# Designing a minibinder against a Xanthomonas DUF3757 protein

The target is a DUF3757 domain-containing protein from Xanthomonas, possibly shown as just one domain. The site combines strands bearing the hydrophobic Tyr82, Val94, Val96 and Phe148 with loops bearing charged residues such as Lys67, Asp137 and Glu146.

Target sequence: MIRPLTPLILAGMLLPPAAASASGKQPAQDLARCPAPETVHYQAGRYRAPVRLNVGSGNGVWASTLKPNAGSPRHLSSALYYGTLAAAAPSTGVLVNCSYTLRAGTQVDLAYFDRLTPQTQRNLIVTLQDPSRWQLDEETPAPGREQFYACPRGGEIRSAVDCAFEPLRLE

The starting binder has 84 residues and meets this site mainly through helices 2 and 3.

Starting sequence: QNIFEKFFEKLEELVEEIEDEDGPENKRAVRFLAILIHQFKKKLKRNKKDGNGPVFDFDFEEDLDFYYRQFRLFRRRYRRRRRR

The two are predicted to dock like this:
């Protein structure tokens, strides 16, 4: 019973056309953007969205605080970031939350938690992929170190990729 | 309203105290508190803007309770760090 694995002929043709990209193994894009509104579901008193995990297998979730059900999200309205915004250097800081407009017209914020049951929130440290998409969220009293920025700049998010980020670590 | 303003004053005083103590762990604490304050203020502002519901309804009170719990956990860890 030794025959089955001698079809070595086209082993070369079964090779993937790979080699071009080094980031194909686990693209940061699964935790690299706010969850699409259609993946956000109301469960057990909270809005939740799964994370296709990249920082740890299945450890995280986007979740709101306890909320009454006000319908499913219609669209992603903004992403909030606290950190530095730089043109020639990496813009690194905290991805604070993703905000959605619900069918009832109210808003809900989902934050990333490193456990499936959100008990404590740790800061998700990110680098912004396109800092030009972010603008000062409001004039904060903060002295000019780290500031709050929102994406999109001057409009509504049309796609979560417009406000993409690269996750670095949890603090 | 007035209660929330006193709460924000206490949080901002704590941030100033921590900033004066410079250190890498203080930077993380300042970040945490800055975000907490900002989120609290945003929730309060949204609650007023949604004005067709009661100002102190159940979901707003749950948000406050969540943020209070996060703040209490932070204070316990920060006090242990300082060690006096």
């Amino acid at each position: 019973m030794i025959r089955p694995l001698t079809p070595l002929i086209l082993a070369g043709m079964l090779l993937p056309p790979a080699a071009a990209s080094a980031s194909g193994k686990q693209p940061a894009q699964d935790l690299a953007r706010c969850p699409a509104p259609e993946t956000v579901h109301y469960q057990a008193g909270r809005y939740r969205a799964p994370v296709r995990l990249n920082v740890g297998s299945g450890n995280g979730v986007w979740a709101s605080t306890l909320k009454p059900n006000a319908g499913s999200p219609r669209h992603l309205s903004s992403a909030l970031y606290y950190g530095t915004l730089a043109a020639a250097a990496p813009s690194t800081g905290v991805l604070v939350n993703c905000s959605y407009t619900l069918r009832a017209g109210t808003q809900v914020d989902l934050a990333y938690f490193d456990r499936l049951t959100p008990q404590t929130q740790r800061n998700l440290i990110v680098t912004l992929q396109d800092p030009s998409r972010w603008q000062l969220d409001e004039e904060t009293p903060a002295p000019g170190r780290e500031q709050f920025y929102a994406c999109p700049r001057g409009g509504e998010i049309r796609s979560a990729v417009d406000c993409a980020f690269e996750p670095l670590r949890l603090e | 309203q007035n209660i929330f303003e006193k709460f924000f004053e206490k949080l901002e005083e704590l941030v100033e105290e921590i900033e004066d103590e410079d250190g890498p762990e203080n930077k993380r604490a300042v970040r945490f508190l800055a975000i907490l304050i900002h989120q609290f203020k945003k929730k309060l502002k949204r609650n007023k803007k949604d004005g067709n519901g009661p100002v102190f309804d159940f979901d707003f009170e749950e948000d406050l309770d969540f943020y209070y719990r996060q703040f209490r956990l932070f204070r316990r860890r920060y006090r242990r760090r300082r060690r006096r």

All structures and outcomes here are computed, and none has been tested experimentally. Each mutant is built on, and compared with, the working design, meaning the best so far. Mutations always refer to the binder.

## 1. Positions 31 and 38

Arg31 to His with His38 to Ile is strongly disfavored by the calculation. On helix 2, Arg31 lies against target Tyr82 and Val94 and forms salt bridges with target Glu146 and Glu171, while His38 hydrogen-bonds to target Asp137 and Glu138. The mutant has no reliable binding pose, and either loss could be responsible.

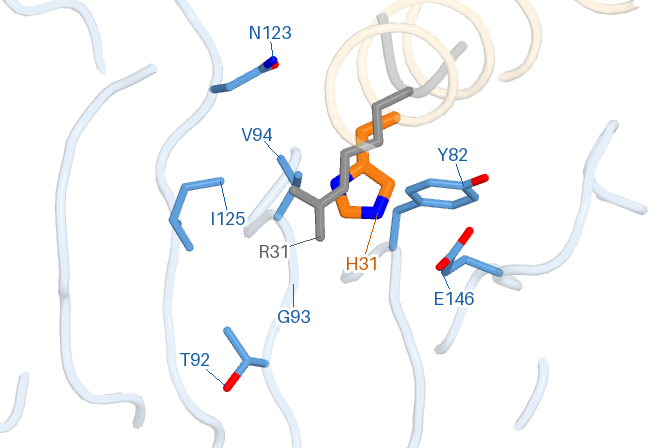
Arg31 to His near target Tyr82, Val94 and Glu146, with the old side chain gray, the new one orange and target residues blue. Only one of the repeated predictions is pictured each time, with dashes for its possible hydrogen bonds; the discussion ignores those that don't recur across predictions.

## 2. Positions 34 and 66

With Ala34 to Lys and Phe66 to Glu, predicted binding is improved. Alanine reaches only target Tyr82, whereas lysine also meets target Phe148. Its long hydrocarbon stem may suit these rings, despite the like charge of target Arg145 nearby. On helix 3, Glu66 keeps phenylalanine's contact with target Thr65 but loses Phe113. Both mutations enter the working design.

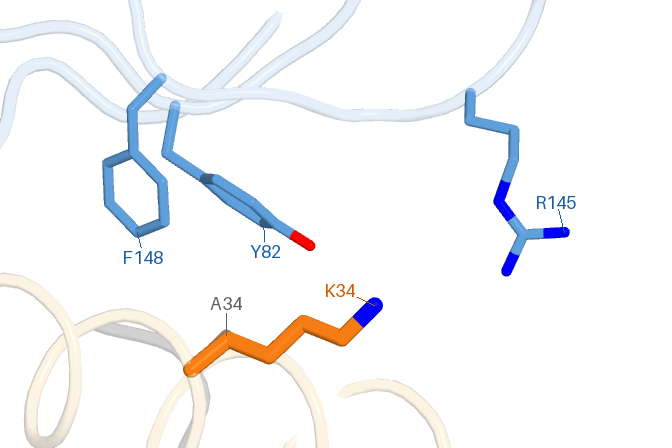
Ala34 to Lys beside target Tyr82, Arg145 and Phe148.

## 3. Positions 42 and 43

Lys42 to Glu with Lys43 to His leaves predicted binding essentially unchanged. The salt bridges from Lys42 to target Asp137 and Glu138 disappear, as does that from Lys43 to target Asp109. Removing the repulsion between Lys43 and target Lys67 may compensate, as may a new bridge from binder Asp20 to target Arg145. Neither mutation is kept.

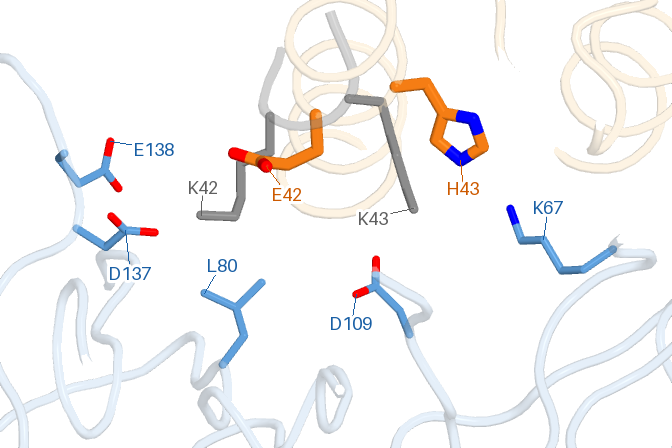
Lys42 to Glu and Lys43 to His, with target Lys67, Asp109, Asp137 and Glu138.

## 4. Positions 35 and 59

The mutant combining Ile35 to Met and Asp59 to Glu ranks about level with the working design, which stays. Methionine covers the same hydrophobic patch as isoleucine: target Tyr82, Val94, Val96 and Phe148. Glutamate, like aspartate, pairs with target Lys67. Both preserve the local chemistry.

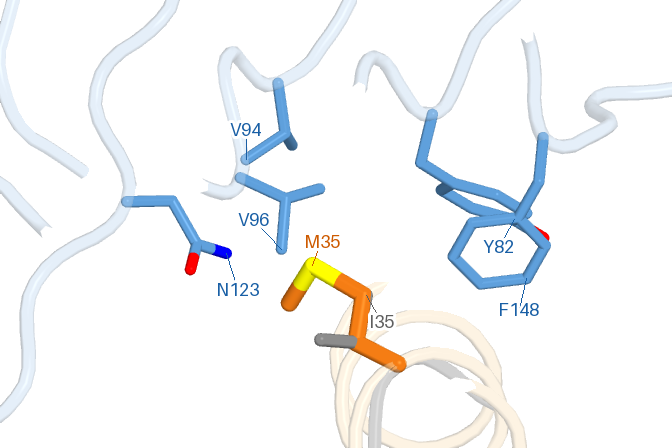
Ile35 to Met among target Tyr82, Val94, Val96 and Phe148.

## 5. Positions 31 and 34

Computed binding goes down sharply with Arg31 to Gly and Lys34 to Ile. Isoleucine still rests on target Tyr82 and Phe148, but the pose shifts and Gly31 merely grazes target Met13. Losing arginine's packing and salt bridges is the likelier cause, and glycine also tends to destabilize helices.

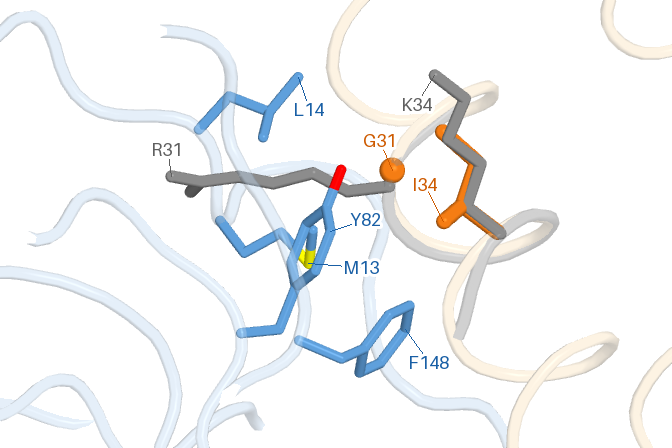
Arg31 to Gly and Lys34 to Ile, with the old binder laid onto the new pose near target Met13, Tyr82 and Phe148.

## 6. Positions 35 and 59

Ile35 to Phe with Asp59 to Lys scores far below the working design. The binder moves, and Phe35 retains target Val96 and Phe148 but loses Tyr82 and Val94, suggesting that a rigid ring fits poorly. Lys59 cannot pair with the positive target Lys67 and leaves the interface. Either change could explain the drop.

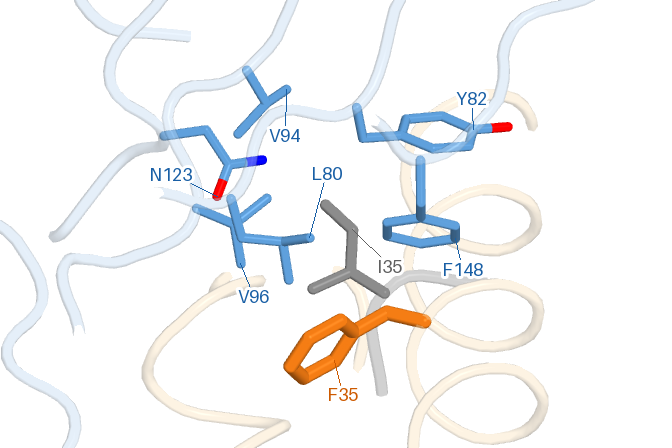
Ile35 to Phe near target Tyr82, Val94, Val96 and Phe148.

## 7. Positions 15 and 19

After Val15 to Ile and Glu19 to Lys, both on helix 1, predicted binding is about the same. Neither residue at 15 makes a lasting target contact. Reversing the charge at 19 breaks a salt bridge with target Arg145, which therefore seems dispensable. The working design stands.

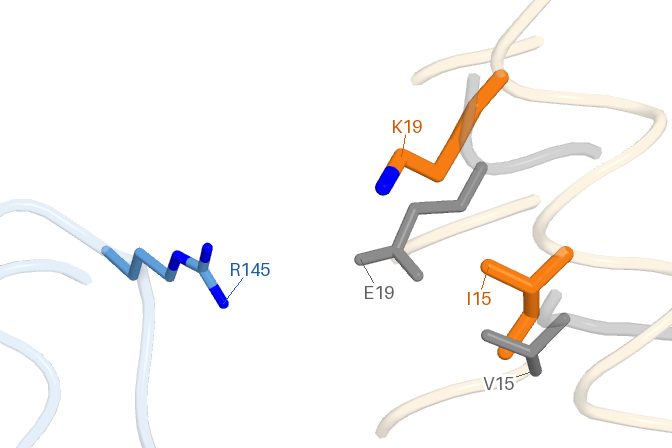
Val15 to Ile and Glu19 to Lys, with target Arg145.

## 8. Positions 28 and 55

Arg28 to Ile with Val55 to Leu is favored by the calculation. Arginine only brushes target Glu171, despite their opposite charges, while isoleucine settles against it. That closer fit may help, although binder Lys34 and His38 lose some packing. Loop position 55 has no stable target contact before or after, but could act through the fold. Both mutations are carried forward.

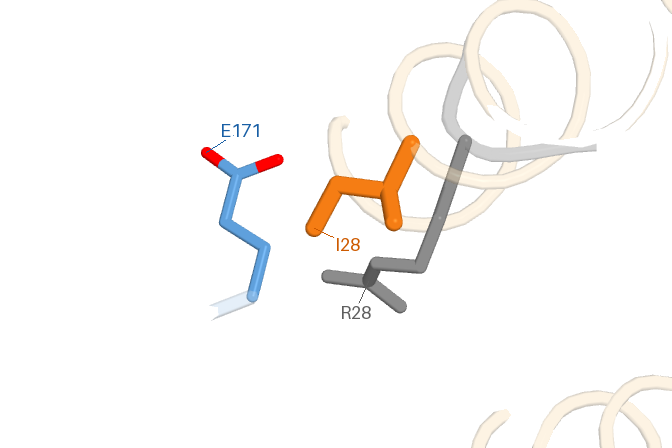
Arg28 to Ile beside target Glu171.

## 9. Positions 32 and 73

Predicted binding is reduced by Phe32 to Lys with Leu73 to His. Phe32 lightly touches target Gln121 and Asn123; lysine hydrogen-bonds to the Gln121 backbone and lies against Asn123. His73 loses leucine's faint contact with target Gln119 and Thr120. The pose shifts and binder Gln70 loses its hydrogen bonds to this loop, perhaps outweighing the gain.

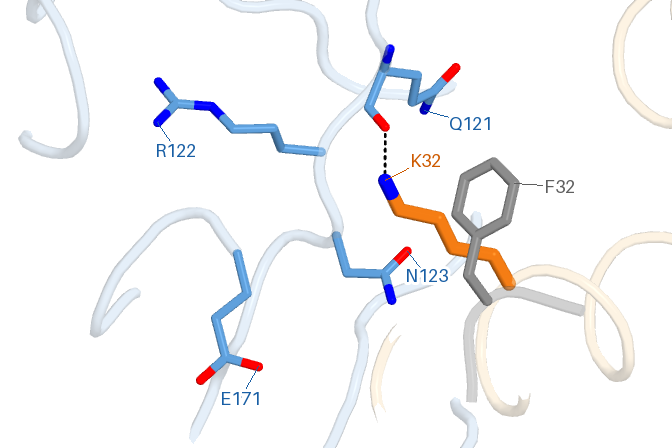
Phe32 to Lys near target Gln121, Arg122 and Asn123.

## 10. Positions 31 and 70

The mutant carrying Arg31 to Asn and Gln70 to Leu ranks lower. Short, neutral asparagine keeps target Tyr82 but loses Val94 and the salt bridges. Leucine cannot reproduce glutamine's hydrogen bonds to the backbone of target Gln119 and Gln121. Both losses plausibly contribute.

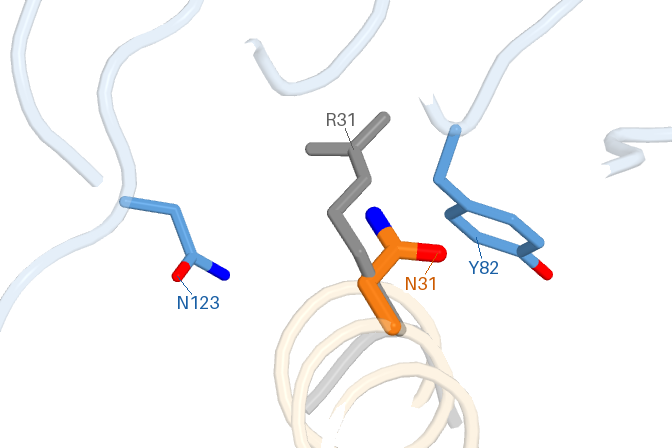
Arg31 to Asn, with the old binder laid onto the new pose near target Tyr82 and Asn123.

## 11. Positions 31 and 45

Arg31 to Tyr with Lys45 to Arg also scores below the working design. Tyrosine preserves the packing on target Tyr82 and Val94 and hydrogen-bonds to target Glu146, but forms no salt bridges. Position 45 switches its bridge from target Glu138 to Glu139. The result suggests that charge matters at 31 alongside packing.

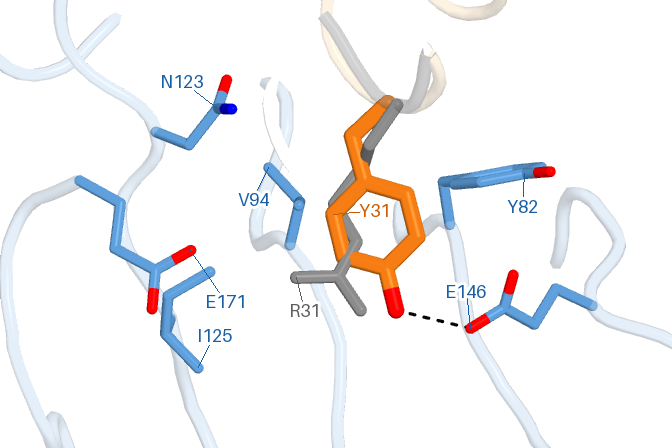
Arg31 to Tyr among target Tyr82, Val94, Glu146 and Glu171.

## 12. Positions 28 and 69

With Ile28 to Tyr and Arg69 to Leu, computed binding goes down. Tyrosine contacts target Glu171 as isoleucine does. Leucine, however, gives up arginine's hydrogen bond to the target Gln119 backbone and scarcely reaches that residue. Binder Gln70 loses its backbone hydrogen bonds too, so a looser hold on this loop may be responsible.

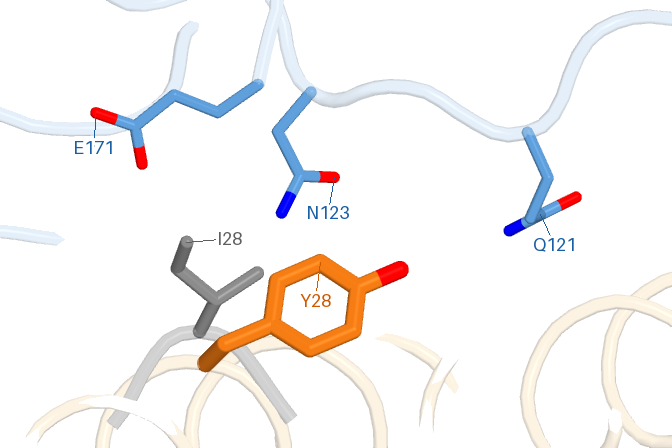
Ile28 to Tyr near target Gln121, Asn123 and Glu171.

## 13. Positions 66 and 77

Glu66 to Arg with Arg77 to Pro ranks higher. Position 66 trades contact with target Thr65 for packing on target Phe113, whose ring can suit arginine's long, flat-ended side chain, although the positive target Arg46 is close. On helix 4, Pro77 drops arginine's contact with target Thr120. Binder Phe32 now rests on target Gln121 and Asn123, and binder Lys34 regains target Phe148. This added packing may explain the gain, and the pair joins the working design.

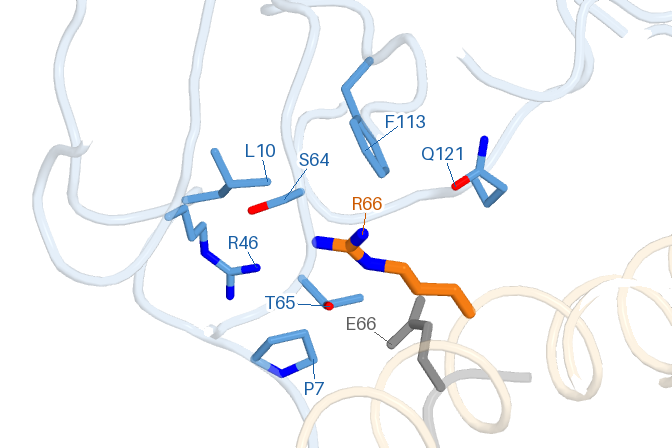
Glu66 to Arg, with the old binder laid onto the new pose near target Arg46, Thr65 and Phe113.

## 14. Positions 32 and 66

The calculation strongly disfavors Phe32 to Lys with Arg66 to Glu. Lysine again hydrogen-bonds to the target Gln121 backbone, but covers less of the loop from Gln121 to Asn123 than phenylalanine does. Glu66 loses target Phe113 and finds no stable partner. Reduced packing at both positions is a plausible cause.

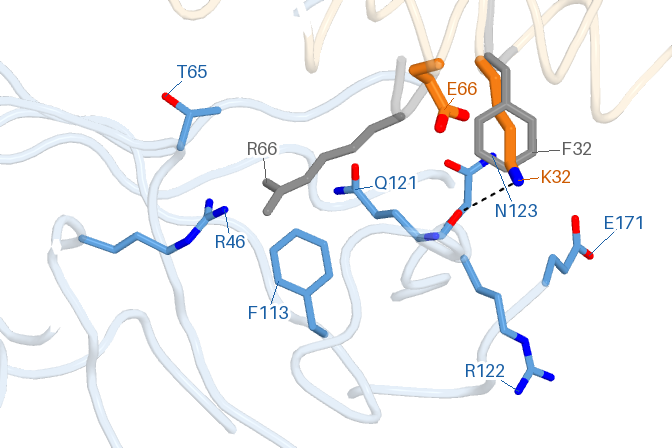
Phe32 to Lys and Arg66 to Glu, with target Arg46, Phe113, Gln121, Arg122 and Asn123.

## 15. Positions 39 and 40

Gln39 to Leu with Phe40 to Met makes little difference to predicted binding. Leucine replaces glutamine's glancing contacts with packing on target Val96, while position 40 stays out of the interface. Binder Lys34 loses target Phe148, possibly offsetting any benefit. Neither mutation is adopted.

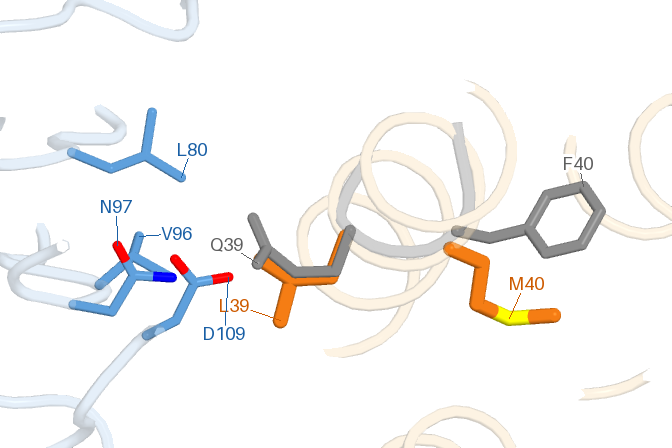
Gln39 to Leu and Phe40 to Met, with target Leu80, Val96, Asn97 and Asp109.

## 16. Positions 66 and 80

Arg66 to Glu with Arg80 to Glu ranks far lower. Glu66 only skims target Phe113, and binder Asp59 loses its hydrogen bond to target Thr65. Position 80, on helix 4, has no lasting target contact in either form. Together with mutant 14, this points to arginine at 66 over glutamate, though that exchange is never tested alone.

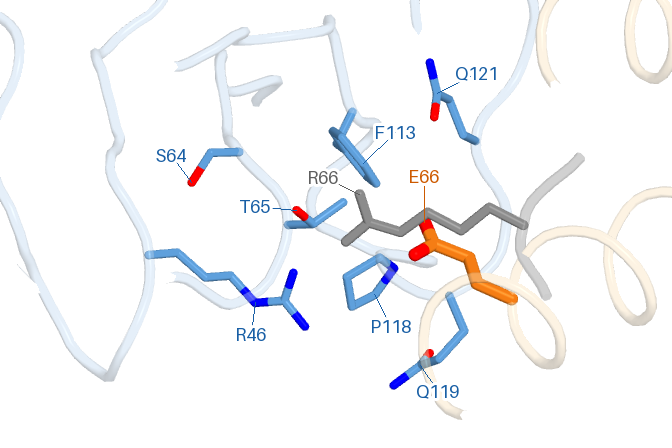
Arg66 to Glu near target Arg46, Thr65 and Phe113.

## What this target wants from a binder

The best design is mutant 13, which scores far above the start and has a confidently predicted interface. It carries Ile28, Lys34, Leu55, Arg66 and Pro77.

Final sequence: QNIFEKFFEKLEELVEEIEDEDGPENKIAVRFLKILIHQFKKKLKRNKKDGNGPLFDFDFEEDLDRYYRQFRLFRRPYRRRRRR

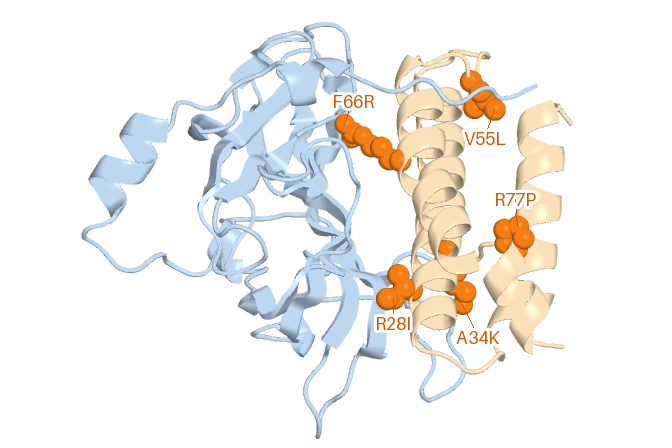
The final complex, with the target pale blue, the binder pale orange and side chains that differ from the start as orange spheres.

Because the mutations come in pairs, preferences at single positions are inferences. On binder helix 2, the predictions favor Arg31, which combines packing on target Tyr82 and Val94 with salt bridges to target Glu146 and Glu171. They favor isoleucine or methionine at 35 on the hydrophobic patch, with Lys34 along its aromatic rings. The best design also sets Ile28 against target Glu171, Phe32 against the target Gln121 loop, and His38 within hydrogen-bonding reach of target Asp137.

On helix 3, the predictions favor an acid at 59 for target Lys67, arginine at 66 against target Phe113, and the polar Arg69 and Gln70 beside the target loop around Gln119 and Gln121. The salt bridges from binder positions 19, 42 and 43 appear less important.

The changes to avoid are those found in disfavored mutants: replacing Arg31 or His38, a ring at 35, lysine at 32 or 59, leucine at 69 or 70, and a return from arginine to glutamate at 66.